Designing a nanobody against a protein adenylyltransferase

The starting design is a nanobody that lays its CDR3 loop and neighbouring residues over a largely helical patch of a protein adenylyltransferase. All structures and outcomes here come from computation, not laboratory measurement.

Target: MYVIETLRRHGKEIRERFSVRRMGVFGSYARGDQREGSDVDILVEFDKPTFDNFMDLSIYLKDLLGKEVDLVTPNSLSPYIRPMVEKEVVWCG

Starting nanobody: QVQLVESGGGLVQAGGSLRLSCAASGRTFSKAYMAWFRRAPGKEREFVAAISWDGGTTYYTDSVKGRFTISRDHAKNTVSLQMNSLRPEDTAVYYCAAFEEDPEDYGLYISWGQGTRVTVSA

Computed backbone of the complex, before any changes:
Amino acid sequence: MYVIETLRRHGKEIRERFSVRRMGVFGSYARGDQREGSDVDILVEFDKPTFDNFMDLSIYLKDLLGKEVDLVTPNSLSPYIRPMVEKEVVWCG
Amino acid sequence: QVQLVESGGGLVQAGGSLRLSCAASGRTFSKAYMAWFRRAPGKEREFVAAISWDGGTTYYTDSVKGRFTISRDHAKNTVSLQMNSLRPEDTAVYYCAAFEEDPEDYGLYISWGQGTRVTVSA
Repeated sequence: MYVIETLRRHGKEIRERFSVRRMGVFGSYARGDQREGSDVDILVEFDKPTFDNFMDLSIYLKDLLGKEVDLVTPNSLSPYIRPMVEKEVVWCG
Repeated sequence: QVQLVESGGGLVQAGGSLRLSCAASGRTFSKAYMAWFRRAPGKEREFVAAISWDGGTTYYTDSVKGRFTISRDHAKNTVSLQMNSLRPEDTAVYYCAAFEEDPEDYGLYISWGQGTRVTVSA
């Protein structure tokens, strides 16, 4: 299953249901060096940055992808890794 | 930025109880949603429990309902997880998390503690 393609295909639903401004993949799935069982690292910006939207999106993405998801907001990235994540992220919508 | 420090982990026999505590420092605790997550050996981090900043709403994953109780103390800037009727499958590192909503800059700040280990022996 192509993670990025799947996320793009569901982009309207994701934006409308969870108030997502944009969302992208980083880490191994963005680089293409994922191993079987690797978590999908997803960076999300919300229009409505609430606990409920974060948790509901996390559950939705795990179901949609059939994979474990590490969902991260830009505000939660450490200063050490933020530049690398911003450089490698592949935006899905 | 809020800093979170967990405590109260340890070794306990099945059927026993433990109380985890999470001390928050830095930003004010009053606007945070507080949660506990856990990671069992070889597994992904999973949600355990959460409490709204006003203490009026709690959430629990199904496997802990009726056994675990999340609570918080605004005066002490702490959140606690009372874990009763512990089972071997509750063995994990438990992490405290704080979710700080900032609608003015469309930010959600998520802070994680370092974790406290809980081992439940048969």

Numbering runs sequentially along each chain, without an antibody scheme. Nanobody Y33, A50, Y59 and F99 surround target F51, while nanobody F37 and F47 cover target M55. CDR3 also reaches target P49 and F54 and hydrogen-bonds through its backbone to target T73, N75 and S76. Every change is made in the parent sequence, meaning the best nanobody so far.

1. What does Y59→F + L108→Y do? Y59 touches target F51 and hydrogen-bonds to target D52; L108 rests against target P49, F54 and T73. Prediction: The pair is expected to hurt badly, leaving no reliable pose. The lost hydroxyl or the bulkier ring could be responsible.

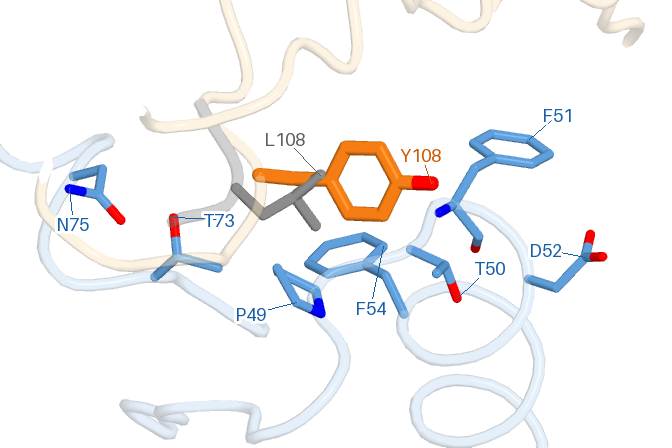
L108→Y overlaid on the parent's pose near target P49, F54 and T73 (old side chain gray, new orange, target blue). Throughout, dashed lines are the polar contacts of just the one model drawn; some don't hold up in repeat predictions, and the text doesn't count them.

2. How does Y33→G + Y109→P fare, where the tyrosines touch target F51 and N75 respectively? Prediction: It should hurt greatly, and the nanobody's placement becomes uncertain. Proline may distort a stretch of backbone that hydrogen-bonds to the target.

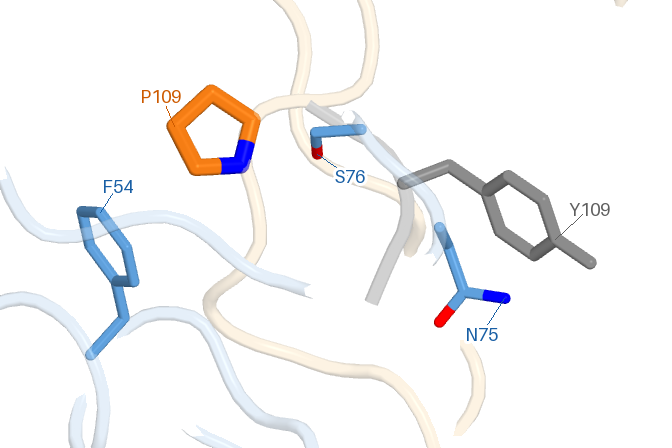
Y109→P overlaid on the parent's pose near target N75 and S76.

3. What about E101→Y + G107→M? E101 touches target T50 and hydrogen-bonds to the backbone of target F51; G107 grazes target P49 and N75. Prediction: This is expected to hurt severely, with no dependable pose. Glutamate may suit the exposed backbone at the start of that target helix.

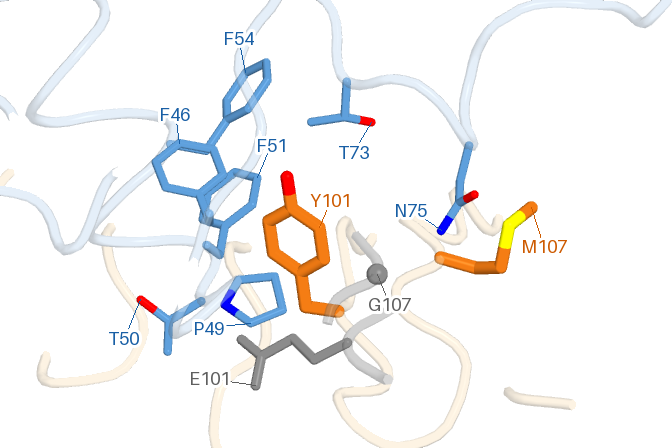
E101→Y + G107→M beside target P49, T50 and F51.

4. What follows from Y109→I + I110→L? Y109 contacts target N75, while I110 contacts target F54 and bonds through its backbone to target S76. Prediction: These changes should hurt. The modelled complex is too uncertain to show why.

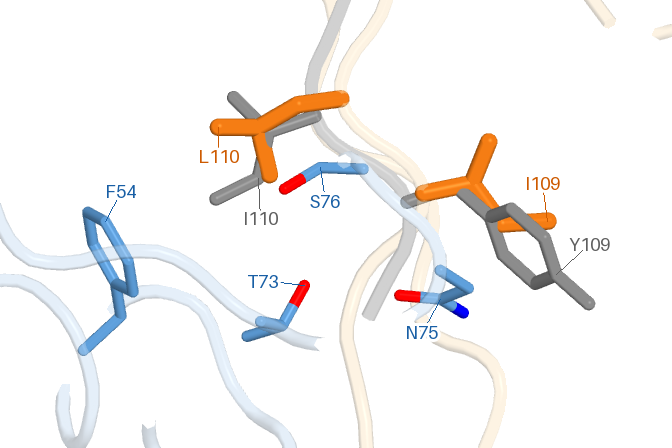
Y109→I + I110→L beside target F54, N75 and S76.

5. Does F99→Y + E101→K help or hurt? F99 lies against target F51 and F54, and E101 meets target T50 and F51. Prediction: Expect it to hurt badly, with no trustworthy placement. A hydroxyl among nonpolar rings or the reversed charge could be costly.

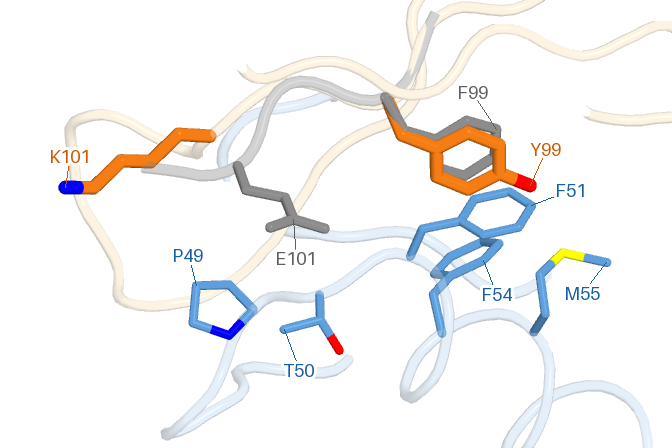
F99→Y + E101→K overlaid on the parent's pose near target T50, F51 and F54.

6. What happens with Y33→R + F99→H, replacing two rings that contact target F51? Prediction: The pair should hurt greatly, and no clear pose emerges. More polar side chains probably suit this oily patch poorly.

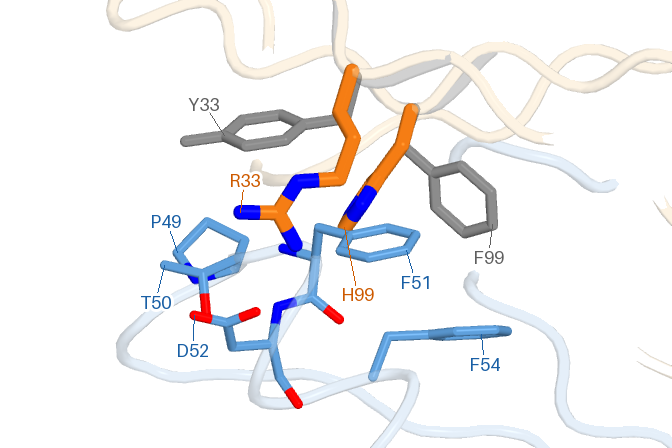
Y33→R + F99→H overlaid on the parent's pose near target F51 and F54.

7. How does G107→S + L108→N compare? G107 skims the surface, and L108 covers target P49 and F54. Prediction: It is expected to hurt severely, leaving the pose unresolved. Asparagine is close to leucine in size, so polarity is a plausible cause.

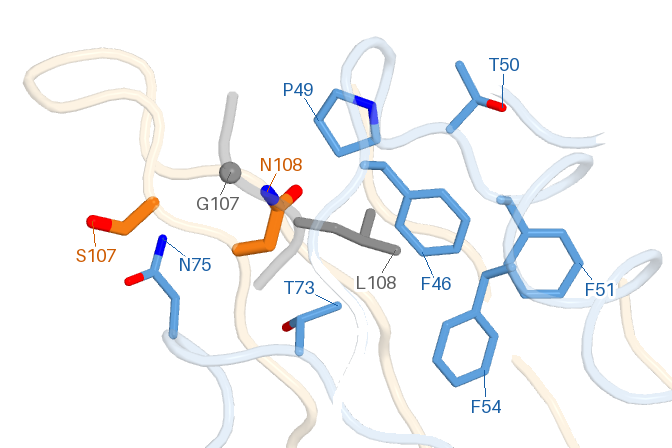
G107→S + L108→N beside target P49, F54 and T73.

8. And G107→A + L108→H, at the same spot by target P49 and F54? Prediction: This too should hurt badly, with no credible placement. Histidine may fit poorly, or the loop may need glycine's flexibility.

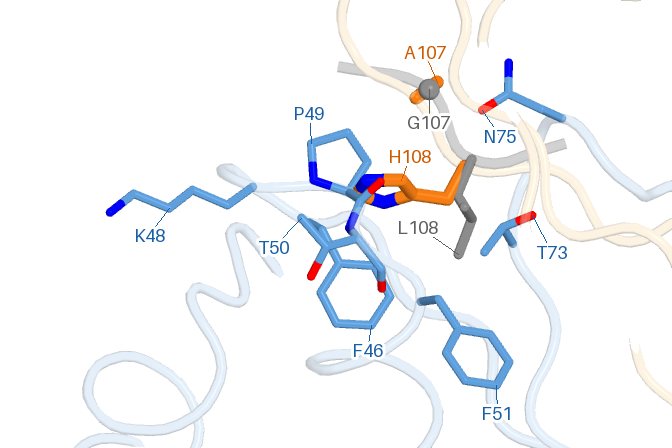
G107→A + L108→H overlaid on the parent's pose near target P49 and T73.

9. What does E101→Y + L108→I do, given E101's bond to target F51 and L108's contact with target P49 and F54? Prediction: Expect it to hurt greatly, without a reliable pose. E101→Y, shared with design 3, is a suspect but is never tested alone.

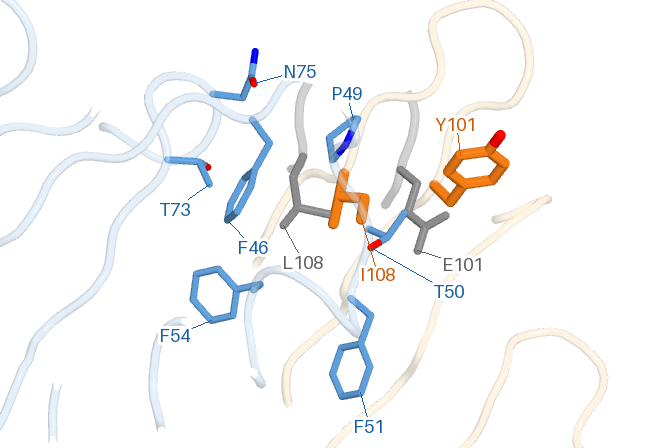
E101→Y + L108→I overlaid on the parent's pose near target P49, F51 and F54.

10. What about Y106→F + Y109→D? Y106 leans on target R21 and D47, and Y109 on target N75. Prediction: The pair is expected to hurt severely, and placement is uncertain. Y106's hydroxyl may matter among these charged neighbours.

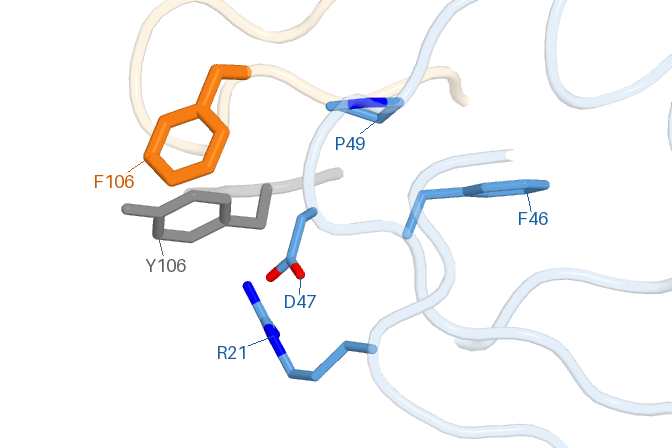
Y106→F overlaid on the parent's pose near target R21 and D47.

11. How does D102→L + L108→D fare? D102 only brushes target P49, whereas L108 nestles against target P49 and F54. Prediction: It should hurt badly, with no settled pose. Burying a charge against those nonpolar residues is probably unfavorable.

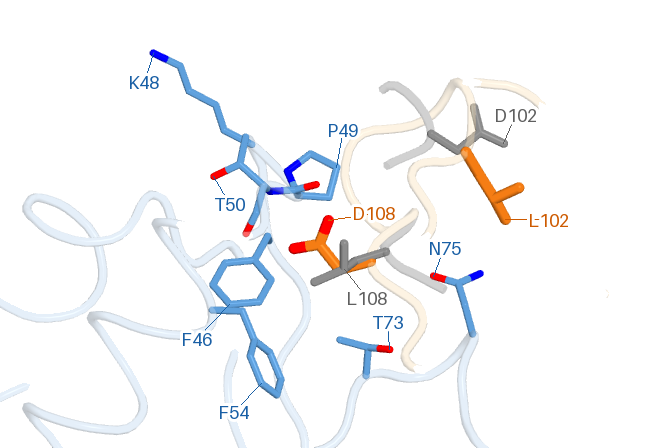
D102→L + L108→D overlaid on the parent's pose near target P49 and F54.

12. What follows from L108→I + Y109→D? L108 contacts target P49, F54 and T73, and Y109 contacts target N75. Prediction: This is expected to help, and it becomes the parent sequence. I108 still covers target P49 and F54 and keeps the backbone bond to target T73, while D109 only grazes target N75 and S76. These contacts don't explain the gain, but the result shifts suspicion in designs 9 and 10 toward E101→Y and Y106→F.

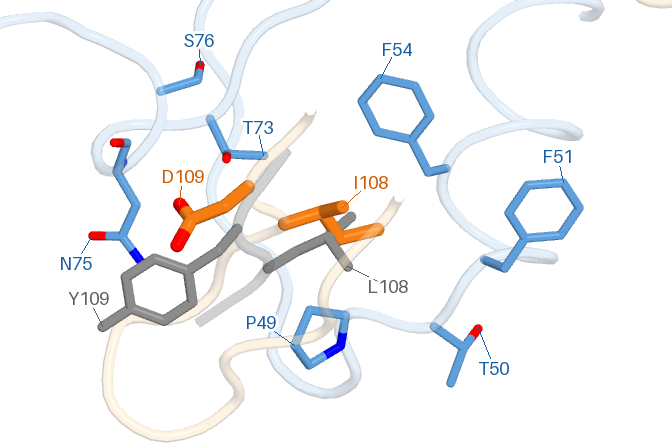
L108→I + Y109→D beside target P49, F54, T73 and N75.

13. Does F99→M + D105→L help or hurt? F99 now touches target F51, F54 and M55, and D105 lightly meets target N75. Prediction: It should hurt greatly, leaving no dependable pose. Leucine may be a poor neighbour for that polar amide.

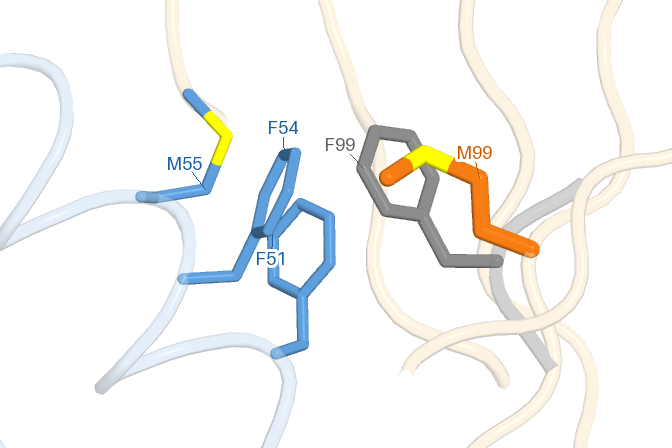
F99→M beside target F51, F54 and M55.

14. What happens with Y33→G + D105→S? Y33 rests on target F51, and D105 brushes target N75. Prediction: The pair is expected to help, and both changes are carried forward. S105 hydrogen-bonds to target N75. G33 hardly reaches target F51, but nanobody S52 now contacts it, and nanobody Y59 gains contact with target M55 and a hydrogen bond to target D56. These gains may outweigh nanobody I110 leaving target F54. Proline now looks the likelier problem in design 2.

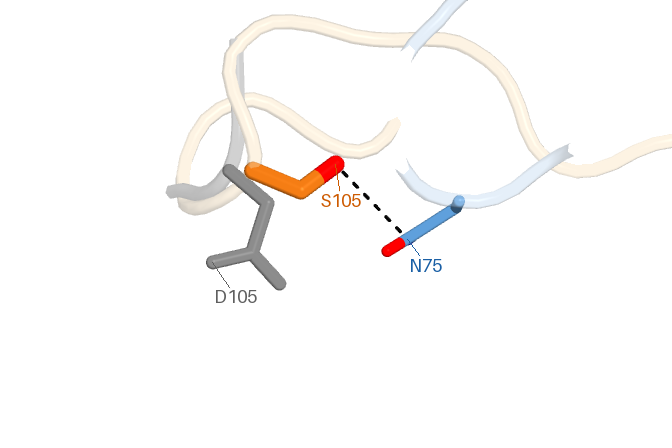
D105→S beside target N75.

15. How does F99→M + D102→S compare? In this parent, F99 touches target F51 and F54, and D102 hydrogen-bonds to target N75. Prediction: It should help, and it becomes the parent sequence. M99 reaches target M55 as well as both rings. S102 loses the hydrogen bond, while nanobody D109 settles against target N75. Flexible methionine may fill the patch better, which suggests that design 13 suffers from L105 or its different parent.

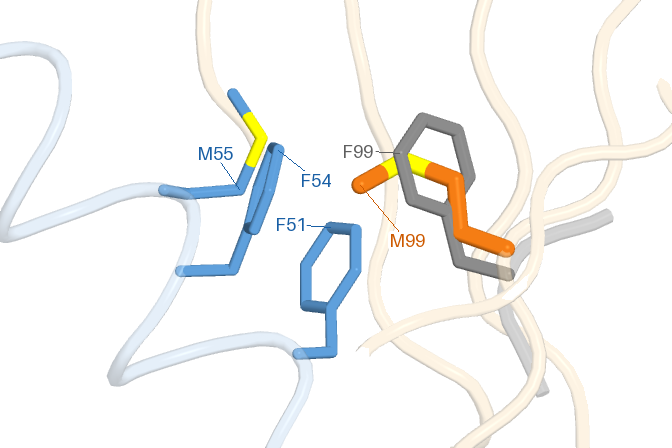
F99→M beside target F51, F54 and M55.

16. What about M99→F + Y106→R? M99 spans target F51, F54 and M55; Y106 lies along target R21, E45 and F46. Prediction: This is expected to hurt. F99 misses target M55, and nanobody A50 loses target F51. R106 keeps a backbone bond to target F46 but brings its positive charge near target R21, probably causing repulsion.

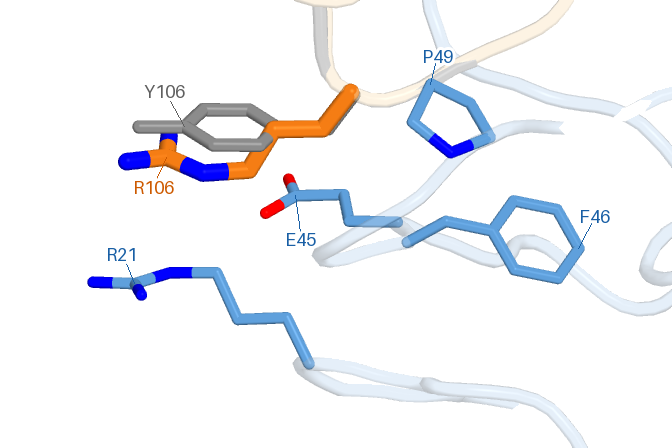
Y106→R beside target R21, E45 and F46.

17. What does M99→V + G107→Y do? M99 covers the nonpolar patch, while G107 skims target P49 and T73. Prediction: Expect it to hurt badly. V99 reaches only target F51. Y107 adds contacts with target E45, T73, P74 and N75, but nanobody S105 and D109 lose their hold on target N75. Valine may be too short, and tyrosine may displace the loop.

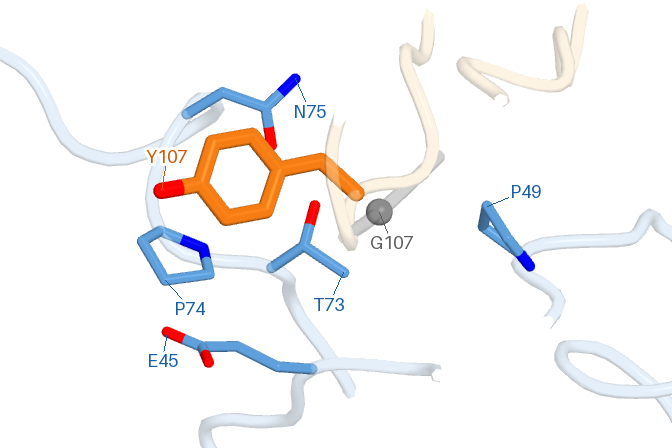
G107→Y beside target E45, T73, P74 and N75.

18. How does M99→V + S105→Q fare, where M99 meets target F51, F54 and M55 and S105 hydrogen-bonds to target N75? Prediction: It should hurt greatly. V99 again loses target F54 and M55, and Q105 touches target N75 without the bond. Either loss could contribute.

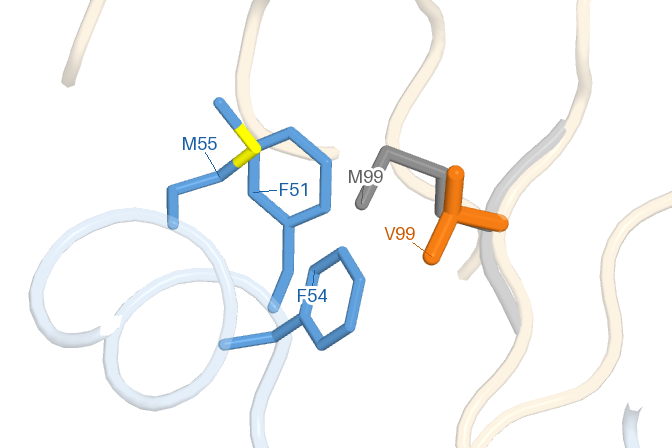
M99→V beside target F51, F54 and M55.

19. What follows from S105→W + Y106→R? S105 bonds to target N75, and Y106 contacts target R21, E45 and F46. Prediction: The pair is expected to hurt. W105 rests on target P74 and N75 without the hydrogen bond, and R106 again sits near target R21. The added packing apparently cannot offset the lost bond and like charges.

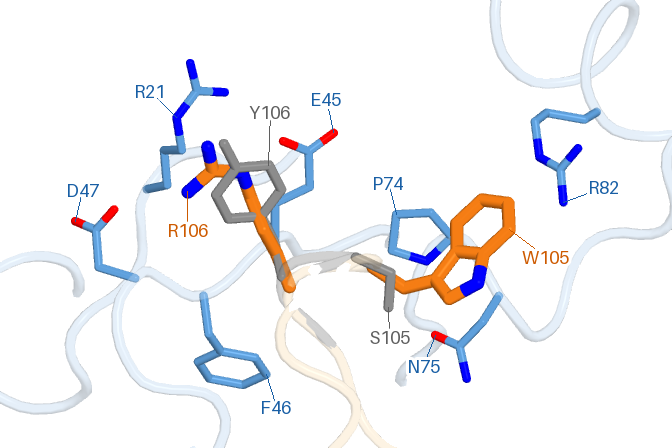
S105→W + Y106→R beside target R21, P74 and N75.

Design 15 is the best overall and is predicted to be far better than the start. It carries Y33→G + F99→M + D102→S + D105→S + L108→I + Y109→D.

Final nanobody: QVQLVESGGGLVQAGGSLRLSCAASGRTFSKAGMAWFRRAPGKEREFVAAISWDGGTTYYTDSVKGRFTISRDHAKNTVSLQMNSLRPEDTAVYYCAAMEESPESYGIDISWGQGTRVTVSA

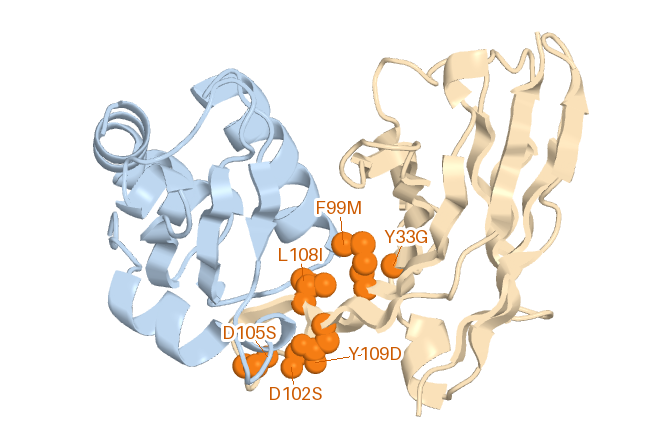
The final complex, with the target pale blue, the nanobody pale orange and changed side chains as orange spheres.

The predictions favor nonpolar cover for target F51, F54 and M55, supplied by a flexible methionine at nanobody position 99, isoleucine at 108, and nanobody F47, A50 and Y59, the last also hydrogen-bonding to target D56. Around that core, they favor small polar side chains at 105 and 109 that bond to target N75, glutamate at 101 beside target T50, and tyrosine at 106 against target R21. Backbone bonds from 106 and 108 tie CDR3 to target F46 and T73, while the ring at nanobody position 33 appears dispensable.

Because the changes come in pairs, each single preference is an inference. With that caution, the predictions argue against valine or polar rings at 99, polar or aromatic residues at 108, bulk at 105, positive charge at 106, proline at 109, and replacing the nanobody's E101 or G107.